# Reading an Antibody Interface on a DUF3024 Domain

## The target and its site

The target is a DUF3024 domain-containing protein from the bacterium Saccharospirillum; DUF marks a domain of unknown function. The sequence used here may be one domain of a longer protein.

Target sequence: MSASVENPVTLPEFVRRQAEHSLARFLEHRRRGIELTGQLYKTALVIQQTTPHPLTRETVTLPIALLNWHEDRWRLYFRGTRGRWLRVPDSPELSRPEPLLDAVYDDQLGIFWRQ

The binder is an antibody Fv, a heavy-chain variable domain paired with a light-chain one.

Starting binder: VH: QVQLPESGPRLVKPSETLSLTCSVSGESIISYRNQWTWIRQHPGKGLEWIGNINATGSTNYSPSLKTRLTISIDTSKNQFYLRLNSATAADTAVYYCAREREIEENDITLGYVMDVWGQGTTVTVSS VL: DIVMTQSPLSLPVTPGEPASISCRSSQSLPESPFGNYVDWYLQKPGQSPQLLIYLASNRASGVPDRFSGSGSGTYFTLKISRVEAEDVGVYYCMQSLQEPLTFGQGTKVEIK

Here is the predicted structure of the unmutated complex.
Amino acid sequence: MSASVENPVTLPEFVRRQAEHSLARFLEHRRRGIELTGQLYKTALVIQQTTPHPLTRETVTLPIALLNWHEDRWRLYFRGTRGRWLRVPDSPELSRPEPLLDAVYDDQLGIFWRQ
Amino acid sequence: QVQLPESGPRLVKPSETLSLTCSVSGESIISYRNQWTWIRQHPGKGLEWIGNINATGSTNYSPSLKTRLTISIDTSKNQFYLRLNSATAADTAVYYCAREREIEENDITLGYVMDVWGQGTTVTVSS
Amino acid sequence: DIVMTQSPLSLPVTPGEPASISCRSSQSLPESPFGNYVDWYLQKPGQSPQLLIYLASNRASGVPDRFSGSGSGTYFTLKISRVEAEDVGVYYCMQSLQEPLTFGQGTKVEIK
């Protein structure tokens, strides 16, 4: 029995640098990008939103979207009820993260942005 | 350390309302990372999720109990409550409250777990 | 509702031997990048349930490394590499993907 070489524990170096570059450009070129941050964790690019908490009014940073690298493709997840990560329905698996980042920003289904 | 003692009447007559209190100690019930949950265990059987409530009062109920069920919260008393109307013998069980807590790393939610449970209280529905 | 079905329902063991409990879901459980939404609980005699494994394969704090979980899709497994006497009790799997949260029937582990 052999392990799959296509499923790394962390992002391959080239993919990591590509994701960092794409994230930086995405955040810099969007009006509401100042509300967003991103970080890499294992094989994922996690998009977070900073917003006042509705009860306490303290500023909190909450994850709103996740792009996961799997089998040489990025897959887009949203944060469902109870904070579960669920695949976005009918979302494509893509070799580049930029169209998925655009989908998060545009939020056509109203499932990413909080408030 | 967080503790979740359950309390309420141990004997309920059929058609009456089953009412239980979960008193939360060691943590504020208004923590936004938690949900507060009721679970029950029928005699000689497994566990059944009843429902939950968060600090803002938003609830989720098991569909099988929803028409009879009310879960509520009192943040000033650090307590949450279970009311189950029109009790029948099928409601005889050990009732647990539990904390459903966010598991996270680097501000990234990994999931939610029921990591603290009360000791359980037995409620019998009988004439 | 997602039905979780455990096997076996009764598991007599000898201390020092391995043990394995399976759990099948009535529908495929989509995985997240952090694992599958199946948790495992142990209810020791006279006690409340306690979390053992979350997201299919992660040990909760304080759980010995002889416990491990795995699985995806519809099939999930809890393994104990070397059973100890304090491991007796009823083991439950639970899906945490969607409400209502649903438990397996339980597997009673006892010393034979």

Binder residues carry the prefix H: or L:, and residues without a prefix belong to the target. Numbering runs sequentially along each chain. The structures are models, and every verdict on binding comes from a computed interface score, not from an experiment.

The site is mostly β-strand. One part is apolar or aromatic, with Y41, V46, L62, L66, Y77 and W85. Another is strongly basic, with R79, R82 and R84 close together in sequence. Loop residues such as P8, P54 and L55 complete the surface. In the starting model CDR-H3 supplies most of the heavy-chain contacts, while CDR-L1 and CDR-L3 cover the region around L66, W85 and R84.

## CDR-H3 across the strands

The first step is H:I108D/T109A/Y112R, all in CDR-H3. H:I108 lies against Q39, Y41 and V46. H:T109 hydrogen-bonds to R79 through its side chain and to W85 through its backbone. H:Y112 hydrogen-bonds to R79 and rests on R82 and G83. With the three mutations introduced, the predicted affinity of the binder for the target falls, and the starting design remains the best so far. H:D108 now only grazes Y41, and H:A109 has no lasting contact. H:R112 stays on R82 and G83 and hydrogen-bonds to the backbone of R82. A likely factor is that a charged aspartate suits the surface of Y41 and V46 less well than isoleucine does, though the three changes are not separated.

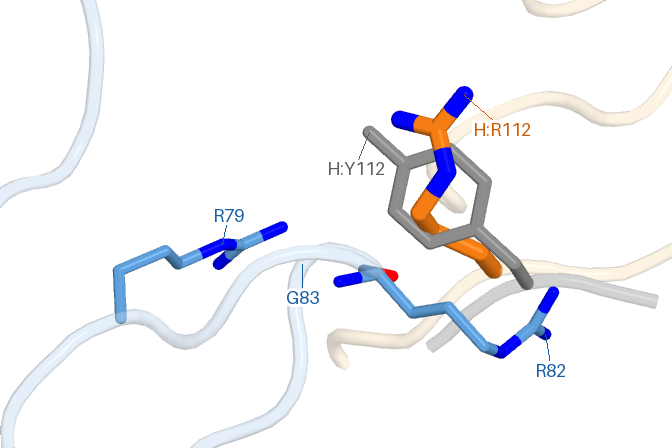
The H:Y112R mutation beside target residues R79, R82 and G83, with the old side chain in gray, the new one in orange and the target in blue. These views use one predicted model apiece and draw its polar contacts as dashes; the text follows the consensus of the predictions, so the two can differ.

The next step is H:T56S/E105D. H:T56, in CDR-H2, sits against L55; H:E105, in CDR-H3, packs against Y41 and hydrogen-bonds to it. Introducing the pair into the binder leaves its predicted affinity for the target about the same, so neither mutation is kept. H:D105 preserves both interactions with Y41, while H:S56 makes only slight contact with L55. Aspartate is shorter than glutamate but has the same charge, which may be why the exchange is tolerated.

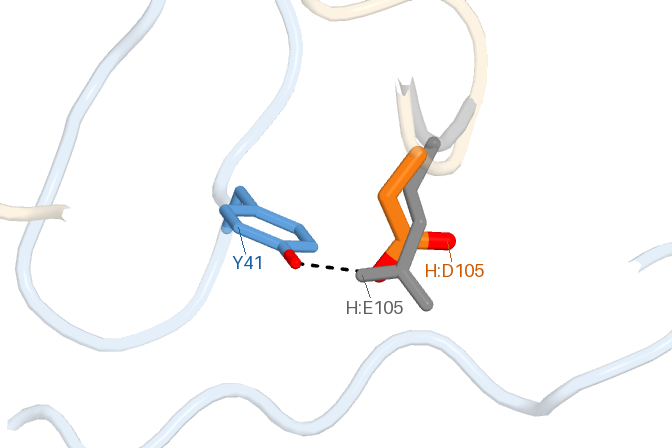
The H:E105D mutation beside target residue Y41.

H:T56I/T109W/L:S96Q comes next. H:T56 touches L55, H:T109 bonds to R79 and W85 as before, and L:S96, in CDR-L3, gives a backbone hydrogen bond to R84. Applied to the best design so far, the set is predicted to be binding-neutral, and it is not carried forward. H:I56 stays on L55. H:W109 spreads over P63, R79 and G83 and keeps the backbone bond to W85, but the side-chain hydrogen bond to R79 is gone. L:Q96 adds a hydrogen bond to R82 and keeps the one to R84, while H:Y112 loses its bond to R79. Gains and losses may roughly cancel.

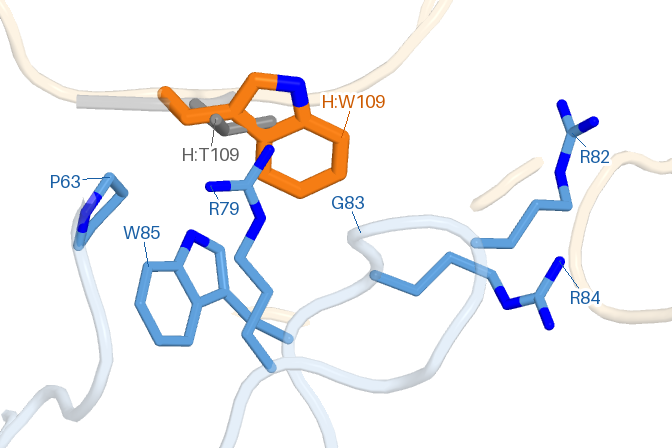
The H:T109W mutation beside target residues P63, R79, R82, G83, R84 and W85.

H:I108V/T109S/Y112L returns to the three positions of the first step, where the starting residues still stand with the contacts described there. If these mutations were made, binding to the target would probably be improved, according to the model. The triple mutant becomes the best design so far. H:V108 still covers Y41 and V46 but leaves Q39, H:S109 keeps both of its hydrogen bonds, and H:L112 rests on R82 alone. The new side chains make fewer contacts than the old ones, so the contacts do not explain the gain, and no single mutation can claim it.

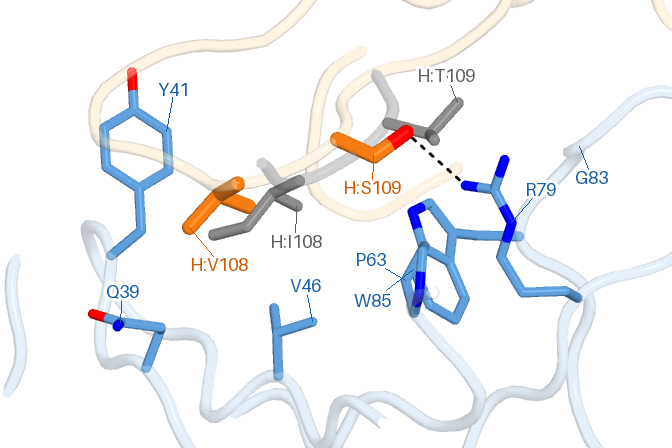
The H:I108V and H:T109S mutations beside target residues Q39, Y41, V46, P63, R79, G83 and W85.

## Acidic residues and the CDR-L1 patch

H:E100D is a single change in CDR-H3, at a glutamate that forms a salt bridge with R82. With it introduced, the predicted affinity of the binder for the target rises, and H:D100 is carried forward. The salt bridge to R82 remains, and the backbone of H:L112 gains hydrogen bonds to the same arginine. In exchange, L:E99 gives up its own salt bridge and packing with R82. Both acids offer the negative charge an arginine attracts, so the shorter side chain seems to be what helps, perhaps by letting the loop settle closer.

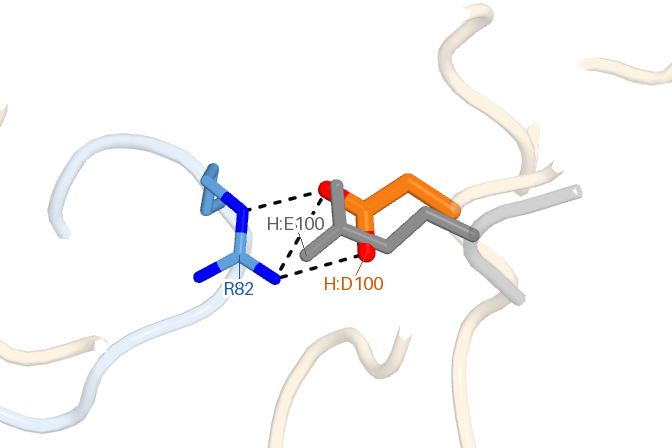
The H:E100D mutation beside target residue R82.

H:I30V/L:P33R changes both chains. H:I30, in CDR-H1, makes a backbone hydrogen bond to H53 and touches T56; L:P33, in CDR-L1, nestles against L66, N68 and Y77. Introducing the pair greatly decreases the binder's predicted affinity for the target, and the previous best stands. H:V30 keeps its bond to H53 and shifts onto L55. L:R33 hydrogen-bonds to T43 and N68 but no longer packs on L66 or Y77, and L:F34 loses A44. A long, charged arginine is probably a poor match for that largely apolar pocket.

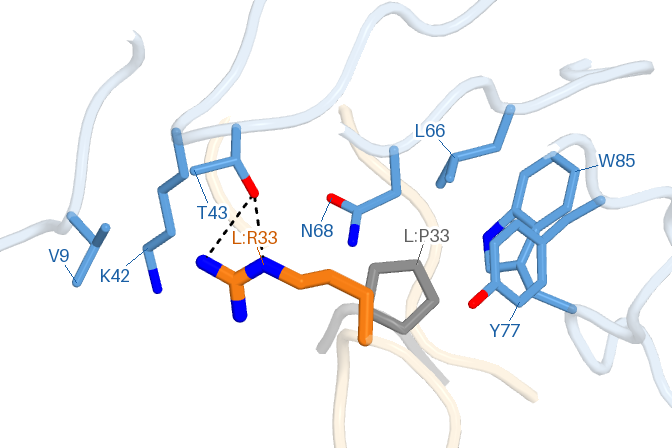
The L:P33R mutation beside target residues V9, K42, T43, L66, N68, Y77 and W85.

H:N60E/E102D pairs a CDR-H2 residue without lasting target contact with a CDR-H3 glutamate that forms a salt bridge with R79. Applied to the best design so far, the pair is predicted to favor binding, and both mutations are carried forward. H:D102 keeps the salt bridge, and H:E60 still touches nothing. The backbone of L:S96 gains a hydrogen bond to R84, while H:E105 and H:S109 lose theirs to Y41 and R79. These mixed changes do not settle where the gain comes from.

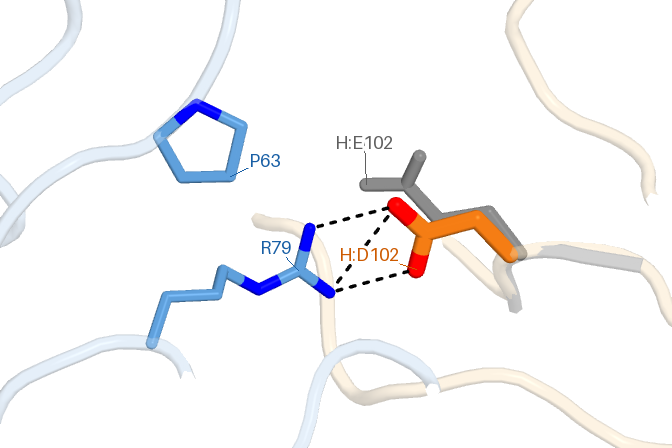
The H:E102D mutation beside target residues P63 and R79.

## The CDR-H1 and CDR-H2 edge

H:T56I now appears by itself, at the threonine resting on L55. If it were made, binding to the target would probably be untouched, by the model's estimate, and the threonine stays. H:I56 also rests on L55. Greater apolar bulk seems to add little where only one leucine is within reach.

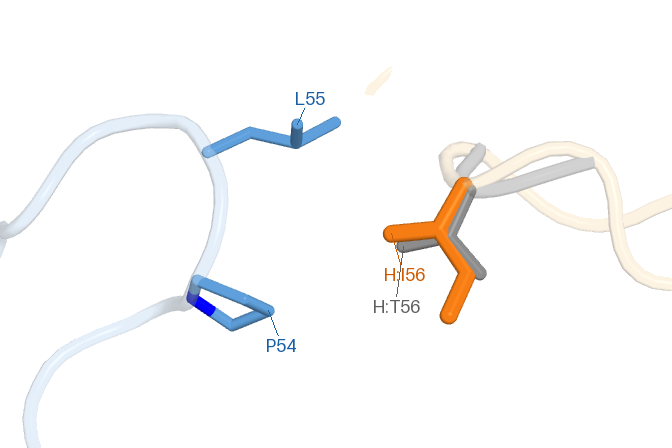
The H:T56I mutation beside target residues P54 and L55.

H:I30T is another single change. In the current best, H:I30 packs against L55 and T56. With threonine introduced, the predicted affinity holds steady, and isoleucine is retained. H:T30 keeps L55 and lets go of T56. The two side chains are similarly branched, which may be why this edge accepts either.

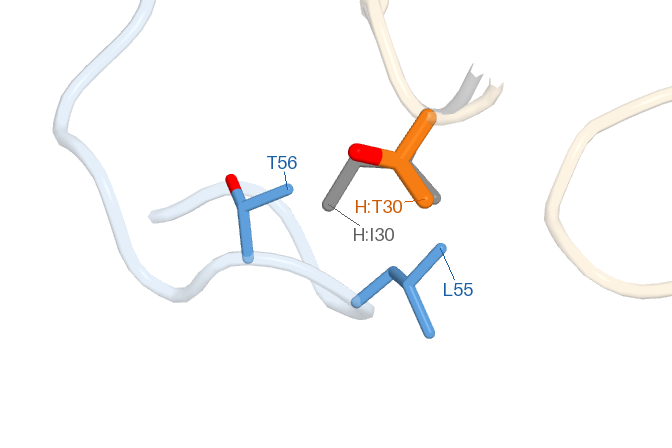
The H:I30T mutation beside target residues L55 and T56.

H:I30L/D100E/S109T spans CDR-H1 and CDR-H3. H:I30 touches L55 and T56, H:D100 holds R82 in a salt bridge, and H:S109 sits on P63 with a backbone hydrogen bond to W85. Introducing the three together decreases the binder's predicted affinity for the target, so none is kept. All three positions hold their earlier contacts, and H:L30 adds a backbone bond to H53. Elsewhere, H:L110 reaches Y41 and L:E99 packs on R82, but H:N106 leaves P8, the backbone of H:D107 loses Q48, and H:L112 loses a backbone bond to R82. The return to the longer acid at H:100 may contribute, in line with the earlier single change there.

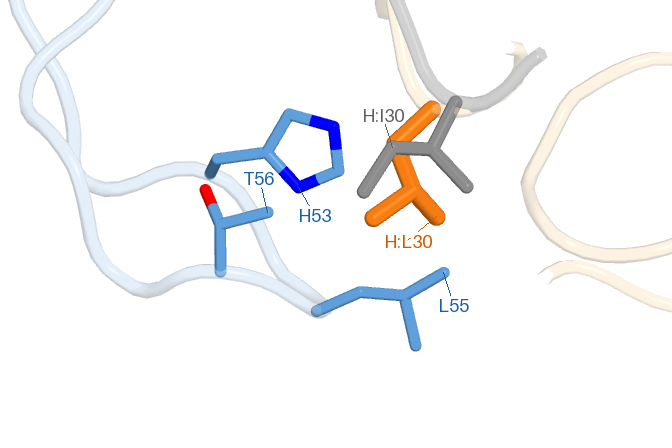
The H:I30L mutation beside target residues H53, L55 and T56.

## CDR-H3 beside the light chain

H:S109I/L:Q98E changes the serine on P63 and W85 together with a CDR-L3 glutamine that hardly reaches R84. Applied to the best design so far, the pair is predicted to disfavor binding, and it is set aside. H:I109 still covers P63 but loses the backbone hydrogen bond to W85, and L:E98 reaches R84 no better than glutamine did. H:L110 gains Y41, while H:N106 loses P8 and H:D107 loses Q48. The missing bond to W85 is a plausible part of the cost.

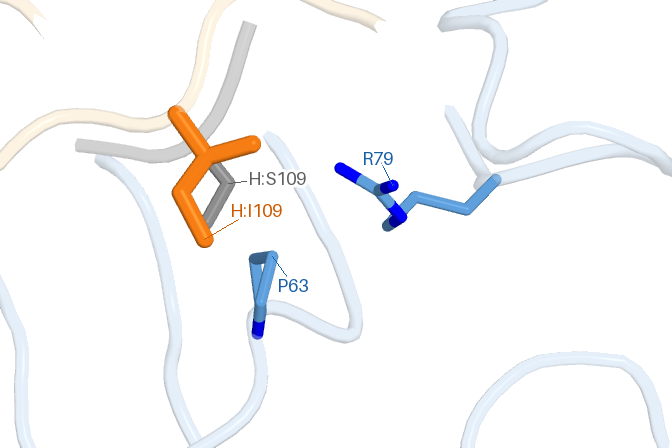
The H:S109I mutation beside target residues P63 and R79.

L:P33A/Y37N lies within CDR-L1. L:P33 packs on L66, N68 and Y77; L:Y37 lies against R84 and its side chain hydrogen-bonds to the backbone of W85. If both were changed, binding to the target would probably be compromised, the model suggests, and both originals stay. L:A33 touches L66, Y77 and W85 and gains a backbone bond to W85. L:N37 has only slight contact with R84 and L86. New hydrogen bonds form from H:E105 to Y41, H:L112 to R84 and L:S32 to W85, but L:S96 and L:L97 lose theirs to R84, and H:N106 leaves P8. Asparagine lacks the broad aromatic ring of tyrosine, a likely part of the loss.

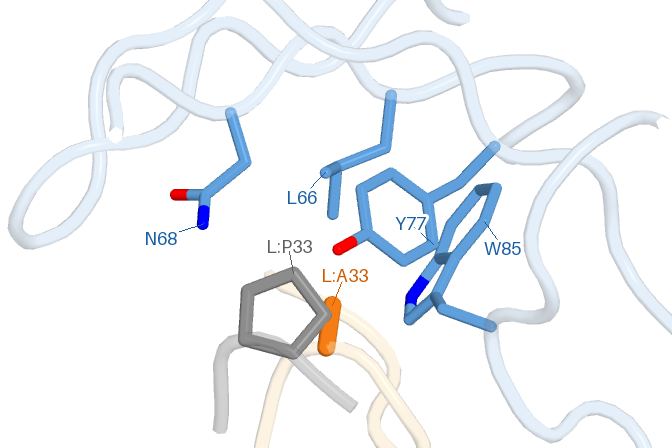
The L:P33A mutation beside target residues L66, N68, Y77 and W85.

H:Q35Y/G111T alters two marginal positions: H:Q35, in CDR-H1, just meets R82, and H:G111, in CDR-H3, lightly meets R79, R82 and G83. With both introduced, the predicted affinity holds about steady, and the best design is unchanged. H:Y35 packs on R82, and H:T111 still lightly meets R79 and G83. H:D100 also packs on R82, H:E105 bonds to Y41 and the backbone of H:S109 to R79, but H:L112 loses a backbone bond to R82. The trade may be close to even.

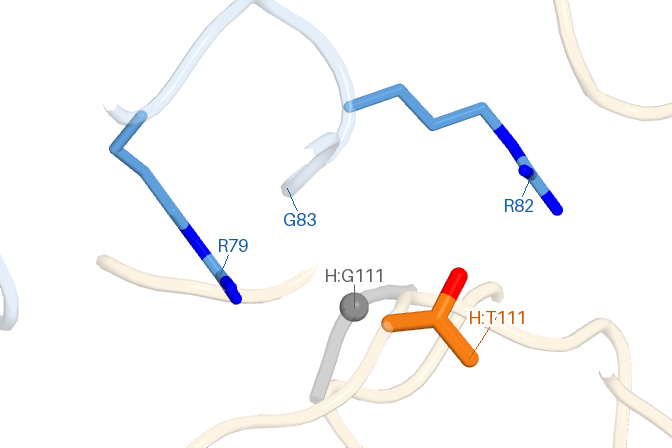
The H:G111T mutation beside target residues R79, R82 and G83.

## Aromatic and backbone contacts

H:Y32K/L:P33L/L97Y touches three loops. H:Y32, in CDR-H1, covers H53, V60 and L62; L:P33 fills its place by L66, N68 and Y77; L:L97, in CDR-L3, gives a backbone hydrogen bond to R84. Introducing all three greatly decreases the binder's predicted affinity for the target, and none is kept. H:K32 has no lasting contact, and L:L33 only skims T43, A44, L66 and N68. L:Y97 keeps its bond to R84 and adds L86. H:R33, H:E105 and H:S109 gain hydrogen bonds to T61, Y41 and R79, while H:I30 loses L55, H:N106 loses P8 and L:F34 loses A44. Replacing an aromatic ring with a flexible charged chain at H:32 probably contributes.

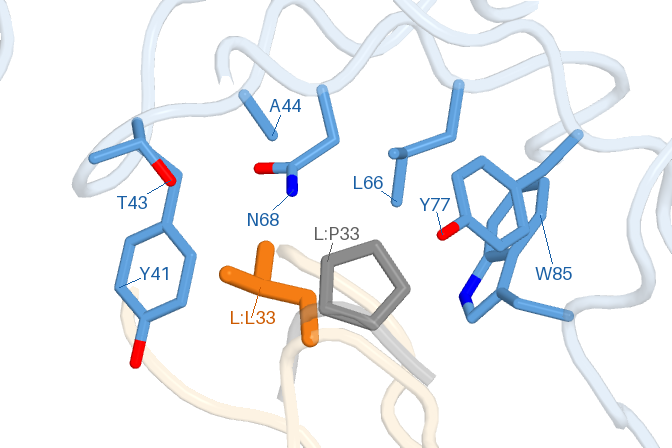
The L:P33L mutation beside target residues Y41, T43, A44, L66, N68, Y77 and W85.

H:D107G removes a CDR-H3 side chain from a residue whose backbone hydrogen-bonds to Q48. Applied to the best design so far, it is predicted to be about binding-neutral, and aspartate stays. H:G107 keeps the bond to Q48, and H:E105 gains one to Y41. Since the contact comes from the backbone, the side chain is probably dispensable.

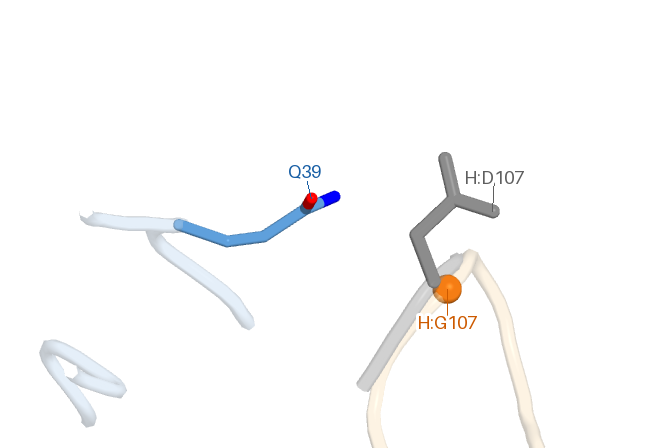
The H:D107G mutation beside target residue Q39.

The overall best is therefore the design that took up H:N60E/E102D, on top of H:E100D and H:I108V/T109S/Y112L. It is predicted to bind far better than the start.

Final binder: VH: QVQLPESGPRLVKPSETLSLTCSVSGESIISYRNQWTWIRQHPGKGLEWIGNINATGSTEYSPSLKTRLTISIDTSKNQFYLRLNSATAADTAVYYCARDRDIEENDVSLGLVMDVWGQGTTVTVSS VL: DIVMTQSPLSLPVTPGEPASISCRSSQSLPESPFGNYVDWYLQKPGQSPQLLIYLASNRASGVPDRFSGSGSGTYFTLKISRVEAEDVGVYYCMQSLQEPLTFGQGTKVEIK

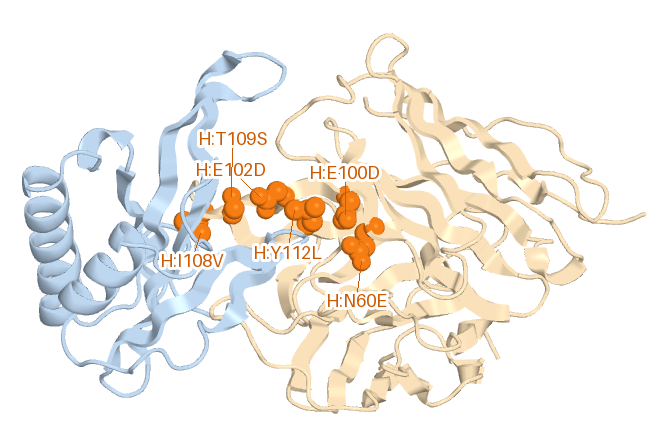
The whole final complex, with the target in pale blue, the binder in pale orange and the side chains that differ from the start as orange spheres.

## What this target wants from a binder

The predictions favor short acids facing the arginines. Aspartate at H:100, against R82, has the clearest support because it was changed alone; aspartate at H:102, against R79, arrived together with H:N60E. Between them and the light chain, they favor a compact apolar residue at H:108 over Y41 and V46, with valine in the best design and aspartate in a losing set. At H:109, serine keeps the backbone bond to W85; alanine and isoleucine lose it, both in losing sets. Leucine at H:112 belongs to a winning set, arginine to a losing one.

On the light chain, the predictions favor keeping proline at L:33, since arginine, leucine and alanine all appear in weaker combinations, and tyrosine at L:37, which covers R84. Tyrosine at H:32 likewise looks worth keeping over H53, V60 and L62. By contrast, H:56 accepts isoleucine, H:30 accepts threonine and H:107 accepts glycine with little predicted effect.

What to avoid, on this evidence, is charge placed on the apolar patches and the loss of aromatic cover, though most of those warnings come from mutations made together. Whether any of these designs really binds remains unknown.